Designing a minibinder against Entamoeba peptidyl-tRNA hydrolase

The target is peptidyl-tRNA hydrolase from Entamoeba: MEYKMVLCVRNDIPMSIGKKCSQCAHAAIGCFQKAMEISPECIIEWENQGAKKVVVKIEDVKEFEVMKQTYEELGILYYEVVDAGRTEINPGTITVLGVGPGPTVLIDVVTGDKHLL

The starting binder is: MSRKLLEFRNRFADILEGYIRKGIKITKEDGQRIIRKFIKSNIKAGELGKEMILDVAEQTTEVLKEVLAAQ

Computed backbone of the complex, before any changes:
Amino acid sequence: MEYKMVLCVRNDIPMSIGKKCSQCAHAAIGCFQKAMEISPECIIEWENQGAKKVVVKIEDVKEFEVMKQTYEELGILYYEVVDAGRTEINPGTITVLGVGPGPTVLIDVVTGDKHLL
Amino acid sequence: MSRKLLEFRNRFADILEGYIRKGIKITKEDGQRIIRKFIKSNIKAGELGKEMILDVAEQTTEVLKEVLAAQ
């Protein structure tokens, strides 16, 4: 069964390309550290398959709340990246939702129709 | 395989068989969409609990692989 990690980037707020990249790195590290503690079997399988990462765009922060609720029901780990307010956006703004690593078929229940960044 | 897991596998297999009986060729992408819909609807109905979700995902993926190979 295929495994992946998905990094869901806010596209409705001002972030430079470099900022999006660094926020995605935070999300990937956060997902990895959380999964190492809670679901190490998922990490082993995902890494054996090549550690696939996909970046998608989100146009409304409210999508994150629905995504988190669904992933809780599915047993899929996620990690929120919160910006410290060093940009034009408000402090405490969620910039990236990292999802997984986990089974592609389960992750895509929510992200299967999201557009690539 | 538990009886309940086999029931989920067979219900999914019946869905794909319905498409085949209508002469509809199933693509990998369409099959994966059908899996996601099947899992989501059974969770919403309260029939599929957290402890079985991974096993059901694995079995439905295996059924789809078998159908794709047979086409």
């Amino acid at each position: 069964m295929e495994y992946k990690m998905v990094l869901c980037v806010r596209n409705d707020i001002p972030m430079s390309i470099g900022k999006k990249c660094s926020q995605c790195a935070h999300a990937a590290i956060g997902c990895f550290q959380k999964a190492m503690e809670i679901s190490p079997e998922c990490i082993i399988e995902w890494e054996n398959q090549g550690a696939k990462k996909v970046v998608v765009k989100i146009e409304d922060v409210k999508e994150f709340e629905v995504m988190k609720q669904t992933y809780e029901e599915l047993g899929i780990l996620y990690y929120e990246v919160v910006d410290a307010g060093r940009t034009e956006i408000n402090p405490g703004t969620i910039t990236v939702l990292g999802v997984g690593p986990g089974p592609t078929v389960l992750i895509d229940v929510v992200t299967g129709d999201k557009h690539l960044l | 395989m538990s009886r309940k897991l086999l029931e989920f596998r067979n219900r999914f297999a019946d869905i794909l068989e319905g498409y085949i009986r209508k002469g509809i060729k199933i693509t990998k992408e369409d099959g994966q969409r059908i899996i996601r819909k099947f899992i989501k609807s059974n969770i919403k109905a309260g029939e599929l609990g957290k402890e079985m979700i991974l096993d059901v995902a694995e079995q439905t993926t295996e059924v789809l692989k078998e159908v794709l190979a047979a086409q």

Every structure and every effect on binding described here comes from computation, not experiment.

What happens when the binder's third helix takes K50R and I53Y together?

Result: The modelled interaction gets much weaker, so the starting binder remains the working design. K50 hydrogen-bonds to the backbone of target E72 and rests against E73, while I53 meets the target's hydrophobic L74 and L106. The variant cannot be placed reliably, and neither substitution can be blamed alone.

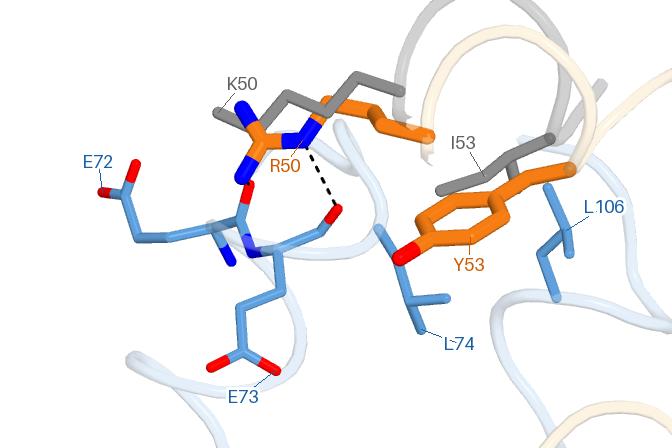
K50R and I53Y, with old side chains in gray, new ones in orange, and target E72, E73, L74 and L106 in blue. Dashes in these pictures mark polar contacts in a single prediction; only those that persist from model to model count as bonds in the text.

How does the pair I53L and L54A fare?

Result: Predicted binding weakens, and both are dropped. Binder L54 normally touches target M1 and P103, which alanine may be too short to reach, but the variant's placement is too uncertain to confirm this.

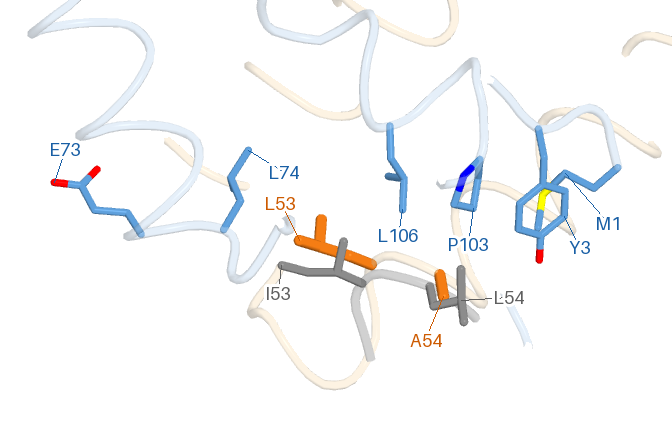
I53L and L54A near target M1, L74, P103 and L106.

What does Q32Y do in the binder's second helix?

Result: It strengthens the modelled interaction and joins the working design. Glutamine has no consistent partner, whereas tyrosine lies against target V105, probably covering nonpolar surface with its ring.

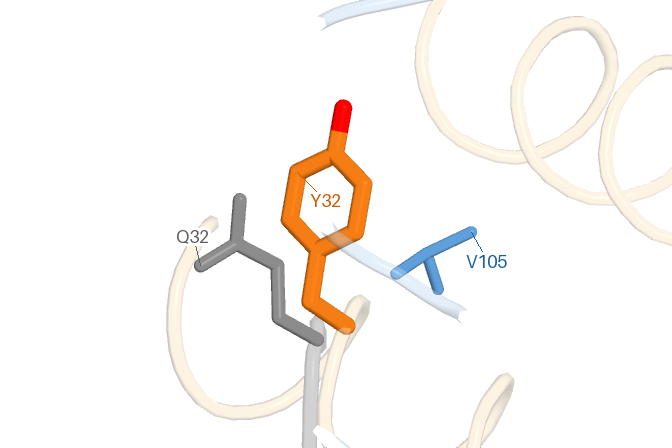
Q32Y beside target V105.

What comes of combining R36N with L54W?

Result: The modelled interaction is about as strong as before, and neither is kept. Binder position 36 still touches target V109 but loses D108. Tryptophan retains target P103, adds C42, G75, I76 and L106, and hydrogen-bonds to the L74 backbone. Gains and losses may cancel.

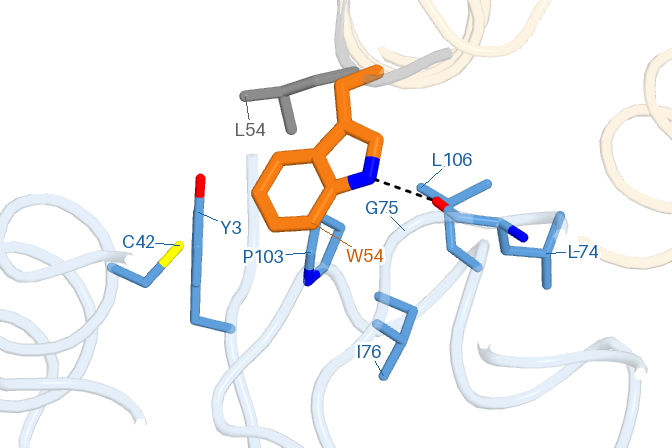
L54W among target C42, L74, G75, I76, P103 and L106.

What about I39D with K50M?

Result: Predicted binding falls sharply, and the pair is discarded. No dependable arrangement emerges for this variant. Aspartate puts a charge where binder I39 meets target L106, and methionine lacks lysine's hydrogen-bonding tip, so either could be responsible.

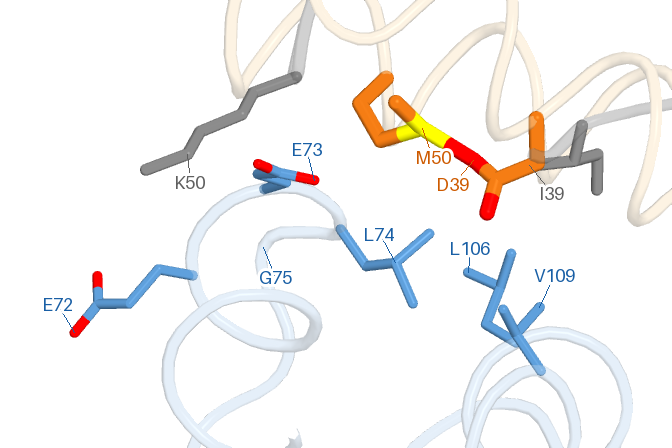
I39D and K50M laid onto the earlier design's pose, near target E72, E73, L106 and V109.

How does K50Y behave alone?

Result: The modelled interaction becomes far weaker, so lysine stays. Where the variant sits is unclear, but a rigid ring may be unable to reproduce lysine's fit against target E72 and E73.

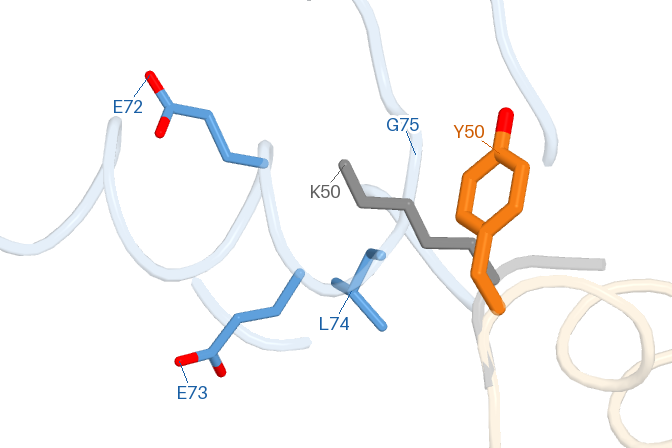
K50Y near target E72, E73, L74 and G75.

And K50P?

Result: This weakens the modelled interaction and is not adopted. Proline makes no lasting contact, giving up target E72 and E73. It cannot donate a hydrogen bond and may also disturb the third helix.

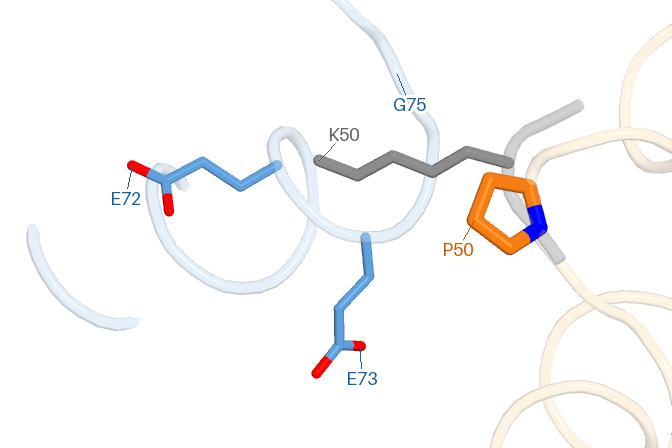
K50P with target E72, E73 and G75.

What follows from R36K?

Result: The modelled interaction gets much stronger, and K36 enters the working design. Lysine keeps target V109 but leaves D108, and the binder shifts. Its E29 now reaches target D113 and H115, its Y32 moves from target V105 to D108, and its I35 and I39 release target V105 and L106, respectively. Since the charge is unchanged, the benefit may come from a slimmer side chain allowing this new seating.

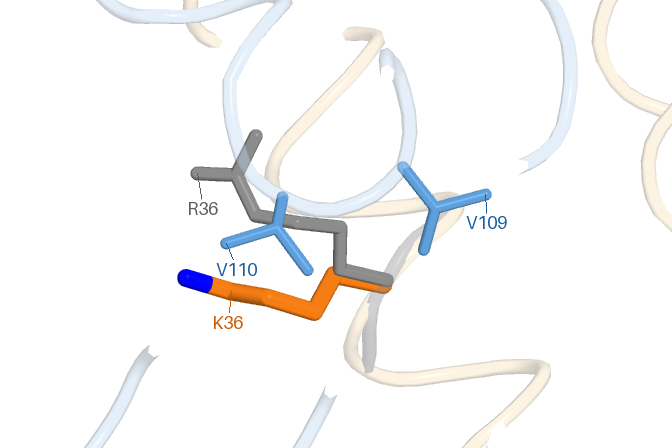
R36K by target V109 and V110, with the old binder laid onto the new pose.

What is the effect of R33K plus I43V in the second helix?

Result: Predicted binding is weaker, and neither is retained. Binder R33 forms a salt bridge with target D113, while lysine only touches it. Valine loses I43's glancing contact with target E73 and L74. The bridge seems the likelier cost, and a new contact between binder Y32 and target D113 does not compensate.

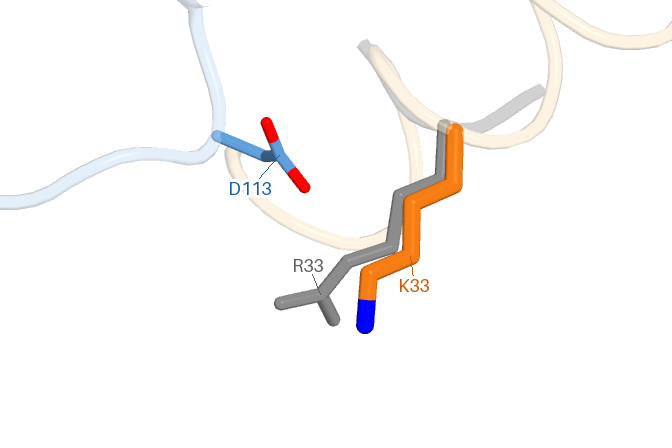
R33K beside target D113.

How do E29Y and I35L perform together?

Result: The modelled interaction grows stronger, and both are carried forward. Y29 keeps target D113 and H115, adds a hydrogen bond to H115, and removes a negative charge beside the aspartate. L35 settles against target V109, which isoleucine only grazes. Target D113 also gains a contact with binder Y32 and a salt bridge with binder K36, although that lysine now lies near the target's positive K114. The credit cannot be divided between the substitutions.

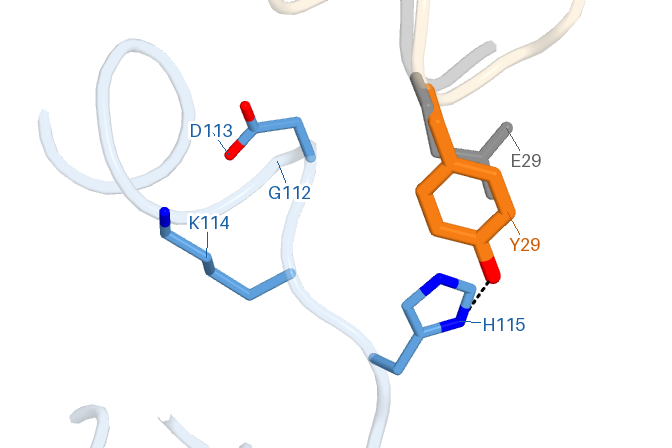
E29Y with target G112, D113, K114 and H115.

What does R33Q change?

Result: The modelled interaction weakens, so arginine stays. Neutral glutamine only brushes target D113, which suggests that the salt bridge matters. The binder also loses K36's bridge to target D113, Y29's packing against target H115 and A57's contact with target V105.

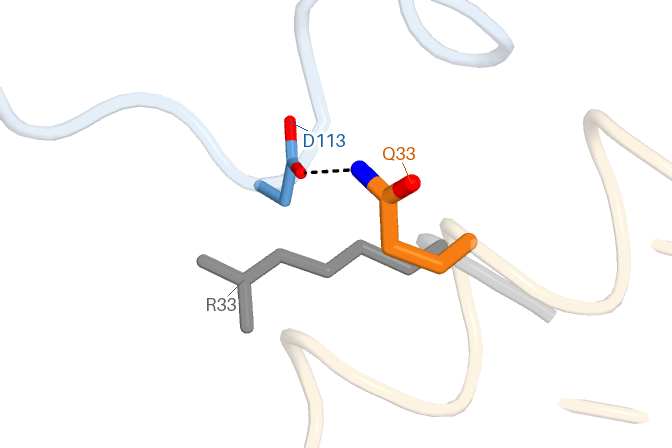
R33Q next to target D113.

What happens with L54A by itself?

Result: A large drop in predicted binding keeps it out of the working design. Leucine spans target M1, P103 and L106, but alanine reaches only L106, and binder T61 parts from target V105. The small side chain probably leaves this hydrophobic patch underfilled.

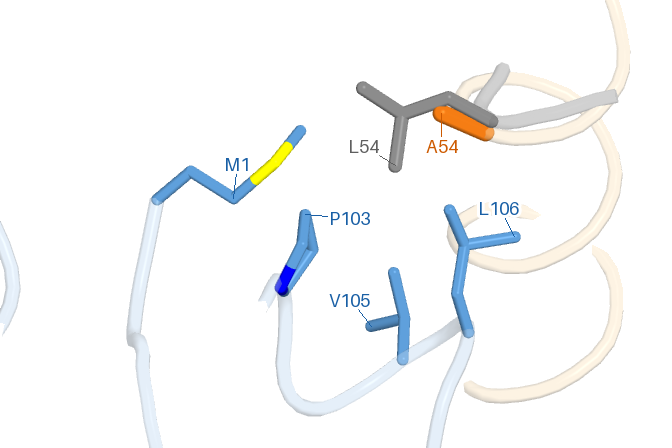
L54A against target M1, P103, V105 and L106.

Where do K36D and K40R lead?

Result: The modelled interaction is much weaker, and both are rejected. D36 still touches target V109 but replaces the salt bridge to D113 with probable repulsion. R40 stays against target T70 without lysine's hydrogen bond, and binder A57 and T61 lose target V105. Charge reversal is a plausible cause, though it is not tested alone.

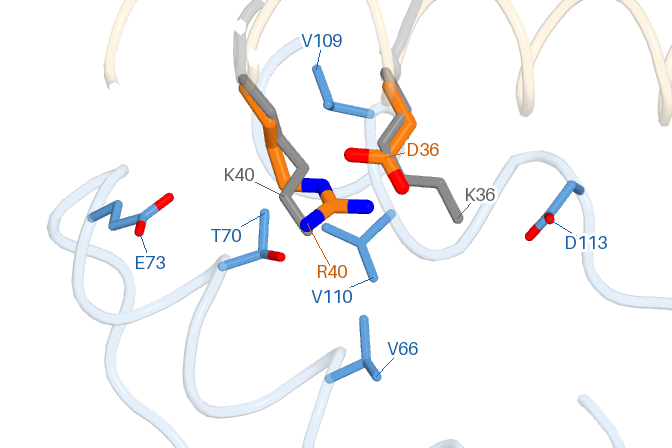
K36D and K40R near target T70, V109 and D113.

How does K36N compare with the working design?

Result: Predicted binding holds about level, and lysine remains. Asparagine trades the bridge to target D113 for a hydrogen bond to the V109 backbone. Binder I43 gains target E73, while binder K40 loses its hydrogen bond to target T70. A positive charge at position 36 thus appears dispensable.

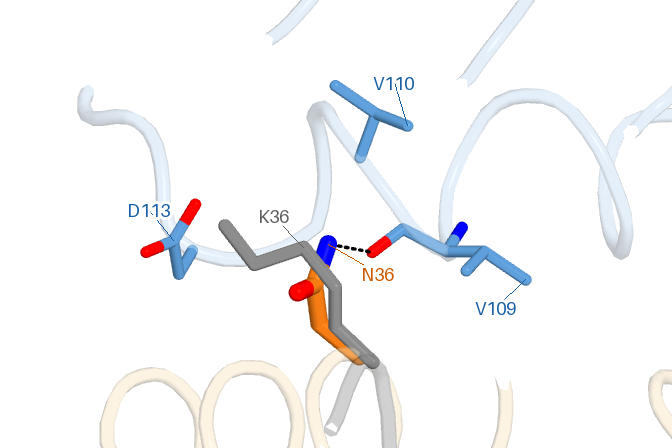
K36N with target V109, V110 and D113.

What does T61M do in the third helix?

Result: It greatly weakens the modelled interaction and is set aside. Threonine sits against target V105, whereas methionine extends to D108 and V109, and binder A57 loses V105 too. The longer chain may prop the helix away from that valine.

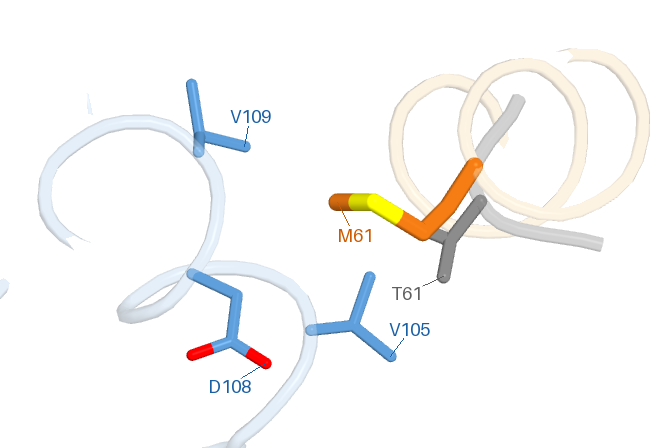
T61M near target V105, D108 and V109.

What about E58I, a helical turn away?

Result: The modelled interaction is essentially unchanged, so glutamate stays. Both side chains touch target V105. Any benefit from a more hydrophobic contact may be offset as binder L54 loses target P103 and binder A57 loses target V105.

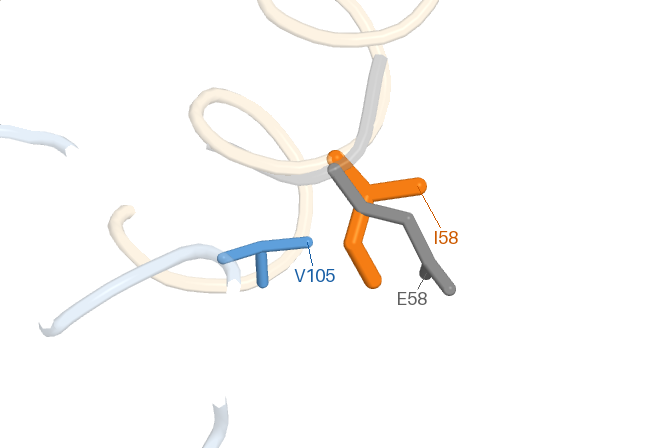
E58I beside target V105.

And E58Y?

Result: Again predicted binding hardly moves, and the substitution is not kept. Tyrosine also rests on target V105, suggesting that this contact accepts quite different chemistries.

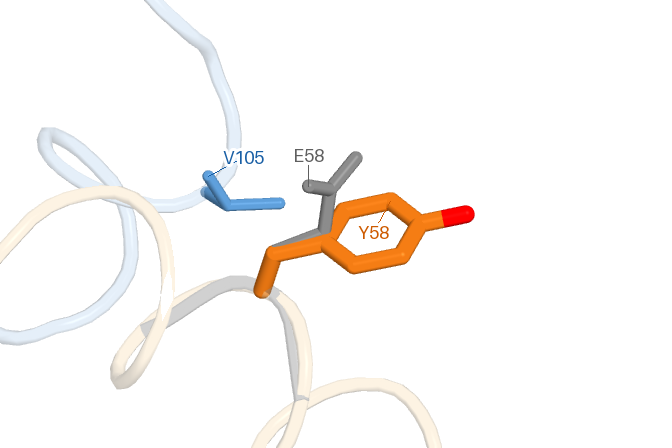
E58Y against target V105.

How does a variant with R33L and K40L fare?

Result: Its modelled interaction is weaker, leaving the working design as it is. L33 scarcely reaches target D113, and L40 touches target T70 without a hydrogen bond. Each leucine removes a polar link, and either loss could matter.

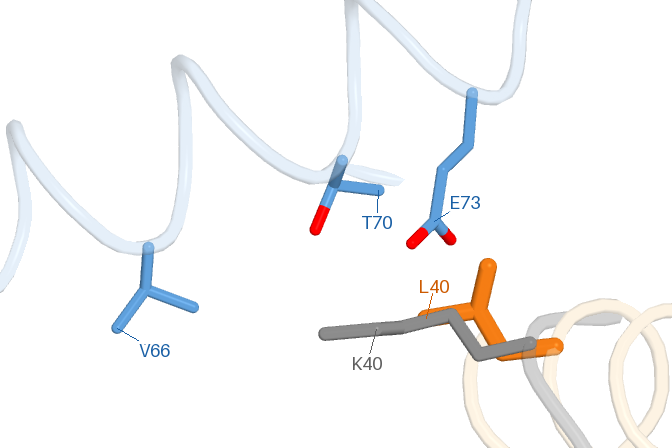
K40L with target V66, T70 and E73.

What comes of K40Y together with L54F?

Result: The modelled interaction gets far weaker, and neither is adopted. Y40 loses the hydrogen bond to target T70 and only skims T70 and E73. F54 keeps leucine's partners and adds target V105. Binder Y29 gains target K114, but binder R33 and A57 separate from target D113 and V105, respectively. One or both rings may unsettle the wider fit.

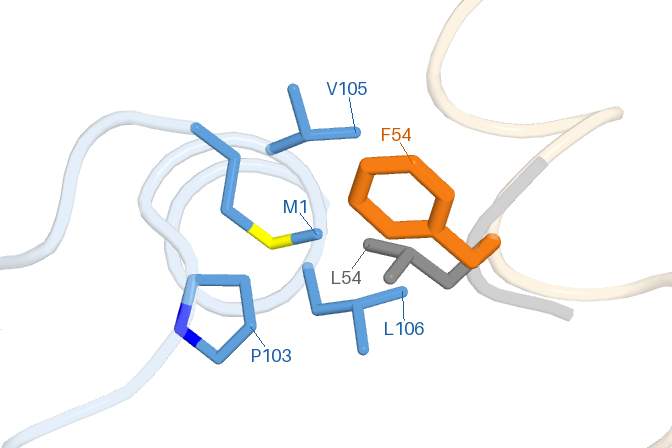
L54F among target M1, P103, V105 and L106.

The best design overall carries E29Y, Q32Y, I35L and R36K. Its interface is confidently modelled, and its predicted binding is much stronger than the starting binder's.

Its sequence is: MSRKLLEFRNRFADILEGYIRKGIKITKYDGYRILKKFIKSNIKAGELGKEMILDVAEQTTEVLKEVLAAQ

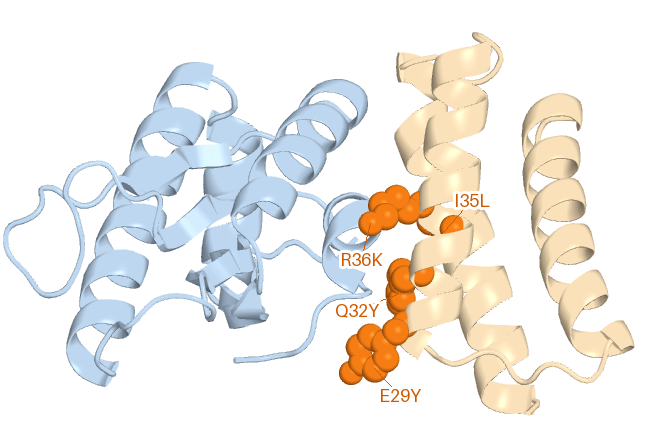
The whole final complex, with the target in pale blue, the binder in pale orange and the substituted side chains as orange spheres.

What does this target want from a binder?

On the binder's second helix, the predictions favor aromatic and basic side chains around target D113. Y29 hydrogen-bonds to target H115, Y32 covers target D108, G112 and D113, and R33 and K36 form salt bridges to D113. Arginine is preferred at 33, whereas at 36 lysine does much better than arginine, and asparagine can stand in for it. The binder's hydrophobic L35 and I39 meet target V109, and its K40 hydrogen-bonds to target T70, although I39 and K40 are only ever changed alongside other residues.

On the third helix, the predictions favor leucine at 54 against target M1, P103 and L106, with compact A57 and T61 beside target V105. Binder position 58 is tolerant. Lysine is preferred at 50 before the binder shifts, but it is not among the final contacts.

The predictions argue against shrinking binder L54 to alanine, lengthening T61 to methionine, giving up the R33 salt bridge and, probably, placing an acid at 36 or 39. Extra contacts from a bulky side chain do not by themselves ensure stronger modelled binding.